# Side-chain swaps in a nanobody against a death-on-curing family toxin

The target, a type II toxin-antitoxin system death-on-curing family toxin from Chloroflexota: MMIRFLSEAIILAIHDDQIRLYGGKYGVRDASALDSALHMPQAQFSGQFLHSTIFHMAAAYGFHLSQNHPFLDGNKRTAGMAMFTFLQLNDLEPTATEIDYYQAMMAVASGSMSKEQLTDWLQTATHGIPPEIA

The starting nanobody: EVKLVESGGGLVQPGGSLRLSCAASGFSISSAWMGWYRQTPGKQRDLVADIFSNGVTIYGDSVKGRFTISRDNTKNTVYLQMNSLKPEDTAVYYCAATDAAFFFGRYWGQGTQVTVSS

Computed backbone of the complex, before any changes:
């Protein structure tokens, strides 16, 4: 089974929705920061994914989108929804609430939650059998 | 109250076609991530197709090229056109909605049975 990664078009749809709902300025502040954050979950070294599980890949979306600050506004909300969307696209069922996801992104932004801790949290906050990563 | 009502399921021969409809009420699909999922007994639900608020679509590997998701925002309805149906497409098909306004809430219809058999 192939992993379904998030395209820029999907991330832009997510961002637009978060701004429409919660306010702020639409738009990309730093296109290279956005591209970098979207590339990280599928990054490989010597033919192996750097993020070795679906939960690591989801955490990479949340961590790098929030840390890279690619949008004018809504970076944390977009990052949280990106993790949620990625898990659902890969046939997993997120069980945590929006408030829990936002709090996780706040902890990442403040430096109190590492990408590894975010990965572990996502595992406890998701139901289903993850696809095998080759 | 958010409500999703699927219709259009039924029995069809291999190679046939069906069109599923999902009528939404209680929210506007124009701002929602809509999708179709399917489930066979004893297995978890699988992605069939998703359509995002900007029209971007994603399909499950086994249905790509045969199924098409679309939306009609004026009728608040999402469709699944299923062509070249195979026995392995037999499942209960669920409409799903994720509305970003309602905090990662995901809403499901009650499902419609699709059976592909000779």

The site is mostly helical. The binder's CDR2 loop lies against target A9, I10, A13 and D17, CDR1 covers target F84, T85, Q88 and L89, and CDR3 reaches target L21, M81, F84, E98 and Y101. The framework meets target loops at R4, D91 and I129. Numbering is sequential along each chain and follows no antibody scheme.

All structures and binding changes here are computed by evaluating modelled interfaces, and none is measured. Each mutant is compared with the parent sequence, the best design up to that point. Residues belong to the binder unless labelled as the target's.

## D50N + Y59F

This pair of CDR2 swaps is predicted to be very harmful. In the parent sequence, D50 only grazes target L89, and Y59 target R4. The mutant loses a charge and a hydroxyl and cannot be placed reliably on the target, which such faint contacts do not explain.

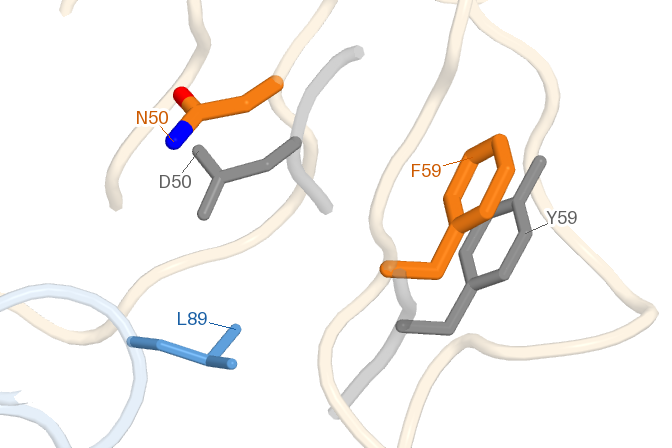
D50N + Y59F with target L89, showing old side chains in gray, new ones in orange and target residues in blue. In every panel, a dashed line is a polar contact in that particular model; only those that persist from model to model count as bonds in the text.

## N54D + Y59N

By the score, N54D + Y59N is far inferior. N54 in CDR2 hydrogen-bonds to the backbone of target A9 and rests against target A13. Aspartate lacks the amide's hydrogen-bond donor, which may matter, but the mutant's pose is uncertain and Y59N may share the blame.

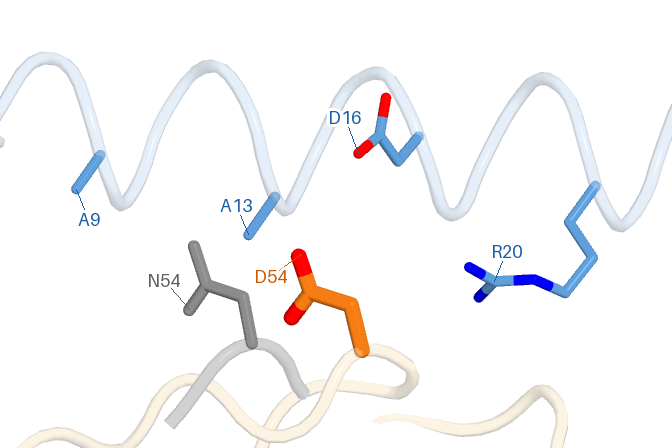
N54D with target A9, A13, D16 and R20.

## T98S + F103Y

These CDR3 swaps are predicted to diminish binding sharply. T98 lightly contacts target M81, F84 and Q88, while F103 leans on target E98. Removing a methyl and adding a hydroxyl are small changes, yet no dependable pose emerges, and the cause is unclear.

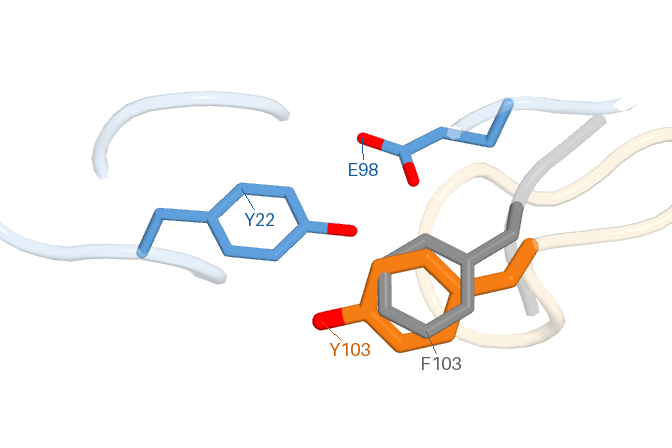
F103Y laid onto the parent sequence's pose, with target Y22 and E98.

## Y59S + F103K

The mutant Y59S + F103K is far inferior by the score. It trades aromatic rings near target R4 and E98 for a small polar group and a flexible cation. Lysine might seem suited to a glutamate neighbour, but the model finds no convincing arrangement for the complex.

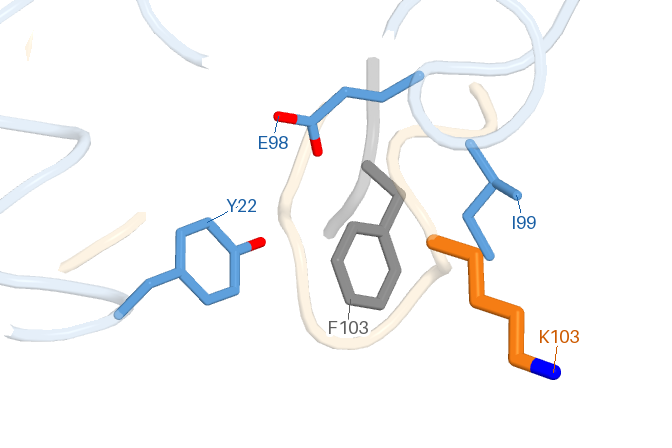
F103K with target Y22, E98 and I99.

## W33R

In CDR1, W33R is predicted to boost binding. Tryptophan lies across target F84, T85, Q88 and L89, whereas arginine stays against target T85 and hydrogen-bonds to it and to target Q88. These polar residues probably suit a flexible donor better than a bulky ring.

The binder also shifts. Y37 gains a hydrogen bond to target Q88, F52 moves from target I10 to A13, and L47 releases target R4 and D91. W33R joins the parent sequence.

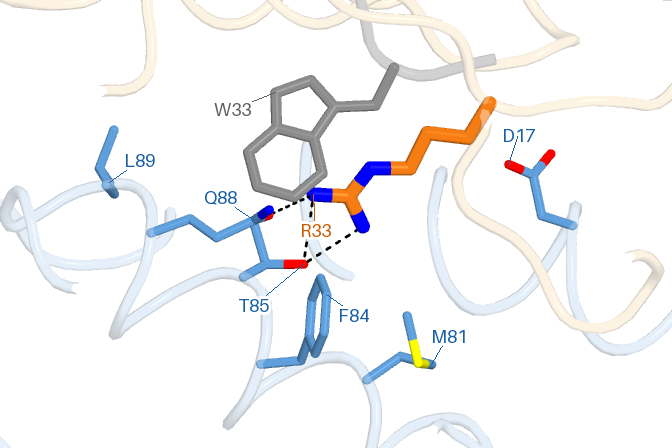
W33R with target D17, M81, F84, T85, Q88 and L89.

## N54L

The CDR2 swap N54L is predicted to be strongly harmful. Asparagine sits against target A13, but leucine lies against target D16 and R20, and Y37 loses its packing with target Q88. Charged neighbours are plausibly a poor setting for a hydrocarbon side chain.

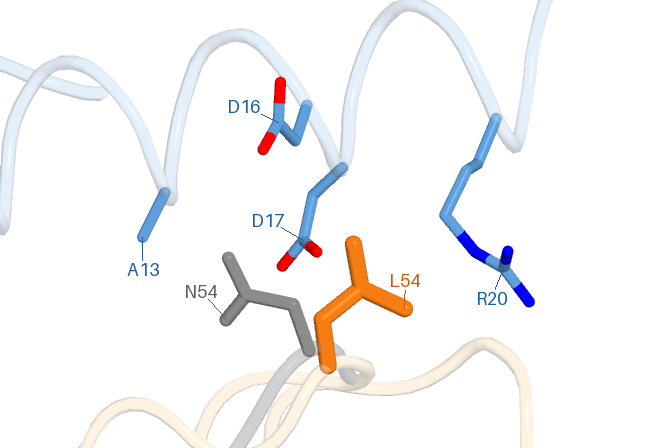
N54L with target A13, D16, D17 and R20.

## R106K

R106K, in CDR3, is inferior by the score. Arginine rests on target F84, while lysine only skims target F84 and Q88. Because the charge is unchanged, the loss suggests that arginine's flat guanidinium group or longer reach matters.

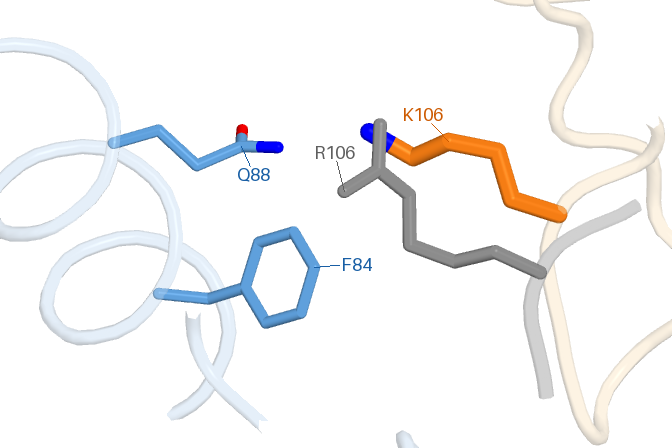
R106K with target F84 and Q88.

## N54D + D99S

Together, N54D + D99S are predicted to diminish binding. D54 keeps the contact with target A13 but brings a negative charge near target D16. In CDR3, S99 makes less contact with target L21 than D99 does, and A100 leaves target Y22, although F104 gains target E98. Repulsion, looser packing or both could be responsible.

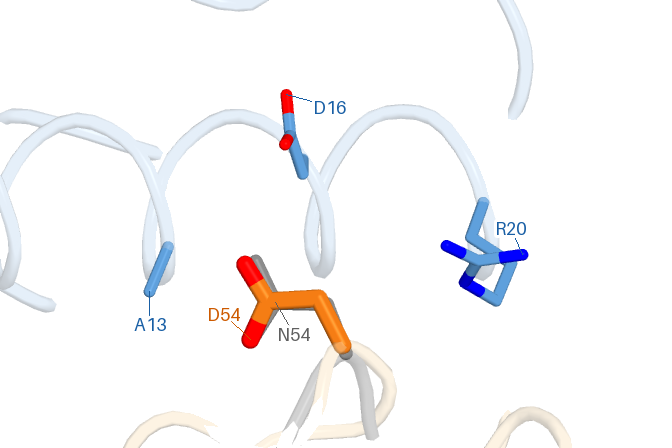
N54D with target A13, D16 and R20.

## D99T + G105K

The CDR3 pair D99T + G105K is superior by the score. D99 lies against target L21 and G105 brushes target T97, yet neither replacement holds a consistent contact.

The benefit may come from a shift in pose. L47 regains target R4 and its backbone hydrogen bond to target D91, and D50 settles against target L89. In exchange, R33 loses its hydrogen bond to target T85, and Y37 leaves target Q88. Both swaps are carried forward, with their separate effects unknown.

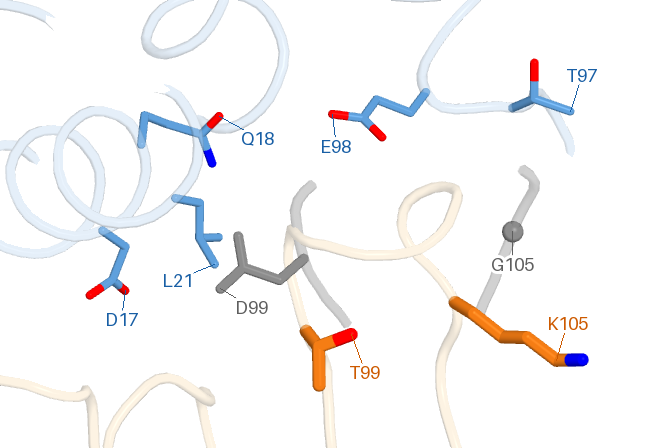
D99T + G105K with target D17, Q18, L21, T97 and E98.

## N54D + A101G

This combination is predicted to be highly harmful. D54 gives up the hydrogen bond to the backbone of target A9 and approaches the like charge of target D16. Glycine removes the CDR3 methyl that meets target L21. The binder moves, restoring hydrogen bonds to target T85 and Q88 but losing the L47 and D50 contacts. Either swap could drive the decline.

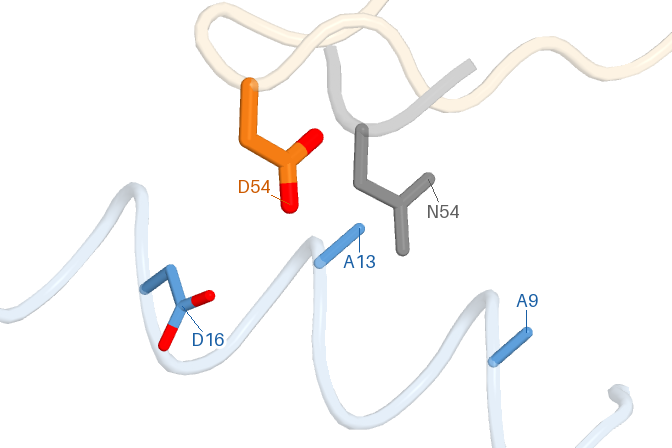
N54D with target A9, A13 and D16.

## S31I + A101P

S31I + A101P is predicted to be helpful. In CDR1, isoleucine only grazes target D17 and R20, as serine does. In CDR3, proline replaces alanine's firm contact with target L21 by light ones with target L21, Y22 and E98.

The gain appears at F103, which now nestles against target D17, L21 and M81. Proline may shape the loop to present that ring, although neither swap is tested alone. Both enter the parent sequence.

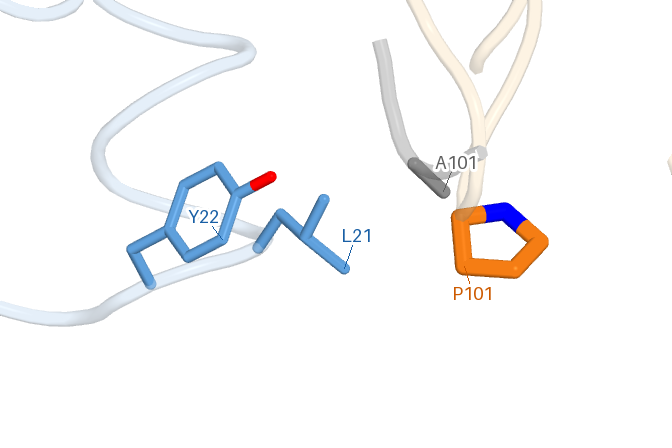
A101P with target L21 and Y22.

## F104M + K105L

By the score, the CDR3 mutant F104M + K105L is greatly inferior. F104 fits among target G80, M81, F84, E98 and Y101, while methionine merely brushes target Y22 and E98. Position 105 is peripheral before and after. The pose changes and the L47 and D50 contacts disappear. Losing the ring is a likely contributor.

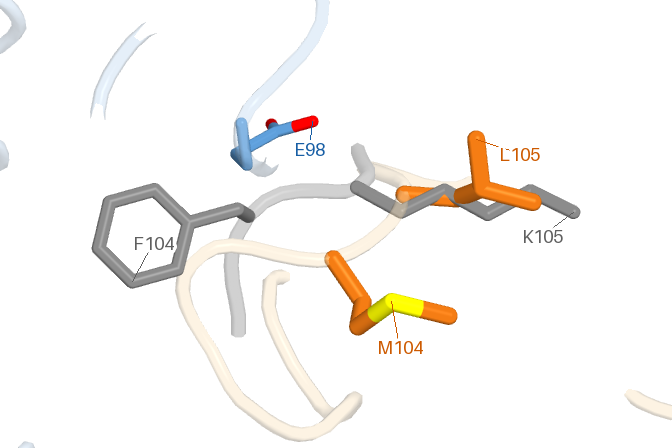
F104M + K105L with target E98, the old binder laid onto the new pose.

## S53T + R106Y

The swaps S53T + R106Y are predicted to be harmful. Threonine keeps serine's hydrogen bonding to target D17 and adds a bond to target R20. Tyrosine lies on target F84, whereas arginine meets target Q88. As the binder shifts, Q44 loses target I129 and L47 loses target R4 and D91, so the local gains may be outweighed by framework losses.

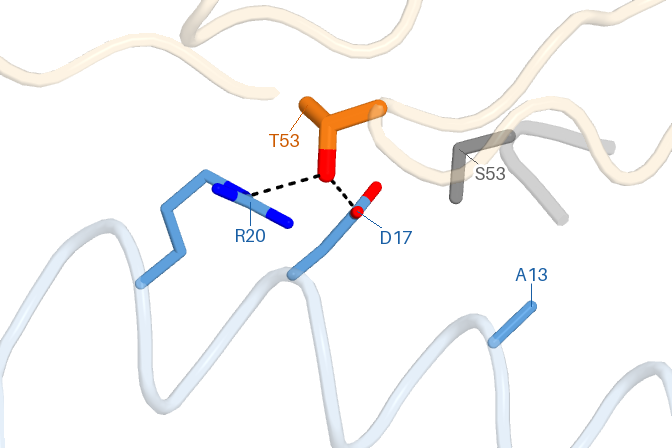
S53T with target A13, D17 and R20.

## N54W + V56D

In CDR2, N54W + V56D is predicted to diminish binding severely. N54 hydrogen-bonds to the backbone of target A9, and V56 sits against the same residue. A bulky ring and a charge may fit this small nonpolar patch badly, but there is no trustworthy pose to confirm it.

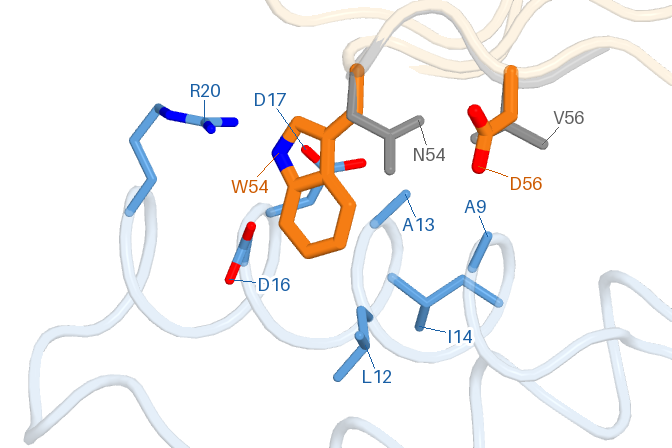
N54W + V56D laid onto the parent sequence's pose, with target A9, A13, D16, D17 and R20 among the residues drawn.

## F104V

The single CDR3 swap F104V is far inferior by the score. Of phenylalanine's partners, valine keeps only target F84, probably because it is too short to fill the space. The damage spreads: Q44 loses its hydrogen bonds to the backbone of target D91 and I129, and F103 leaves target D17.

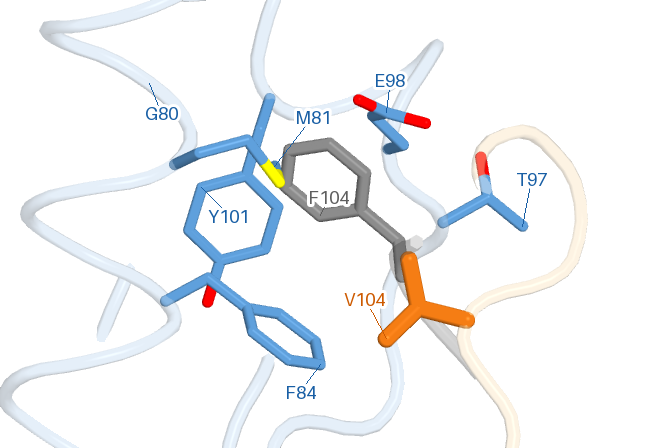
F104V with target G80, M81, F84, T97, E98 and Y101.

## S31I + W33R + D99T + A101P + G105K

The best design overall carries these swaps. It is far superior to the start by the score, and its interface is predicted with confidence.

Its sequence: EVKLVESGGGLVQPGGSLRLSCAASGFSISIARMGWYRQTPGKQRDLVADIFSNGVTIYGDSVKGRFTISRDNTKNTVYLQMNSLKPEDTAVYYCAATTAPFFFKRYWGQGTQVTVSS

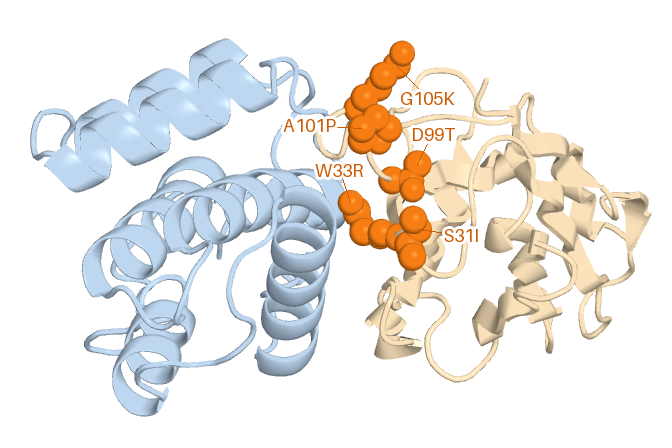
The whole final complex, with the target pale blue, the binder pale orange and side chains that differ from the start as orange spheres.

## What this target wants from a binder

The predictions favor aromatic packing from CDR3, with F104 among target G80, M81, F84, E98 and Y101, and F103 against target D17, L21 and M81. Near target Q88, they prefer arginine to tryptophan at position 33 and to lysine at 106. T99 with K105, and I31 with P101, are favored as pairs, perhaps for their effects on pose and loop shape.

In CDR2, the favored design has a small neutral amide at 54, bonded to the backbone of target A9. S53 bonds to target D17, while nonpolar F52, V56 and I58 cover target A9, I10, A13, T85 and L89. Framework Q44 and L47 hold the target's loops around D91.

The predictions argue against shrinking F104 or placing leucine at 54. Less directly, since the evidence comes from paired swaps, they also disfavor an acid at 54 beside target D16 and replacing F103 or Y59.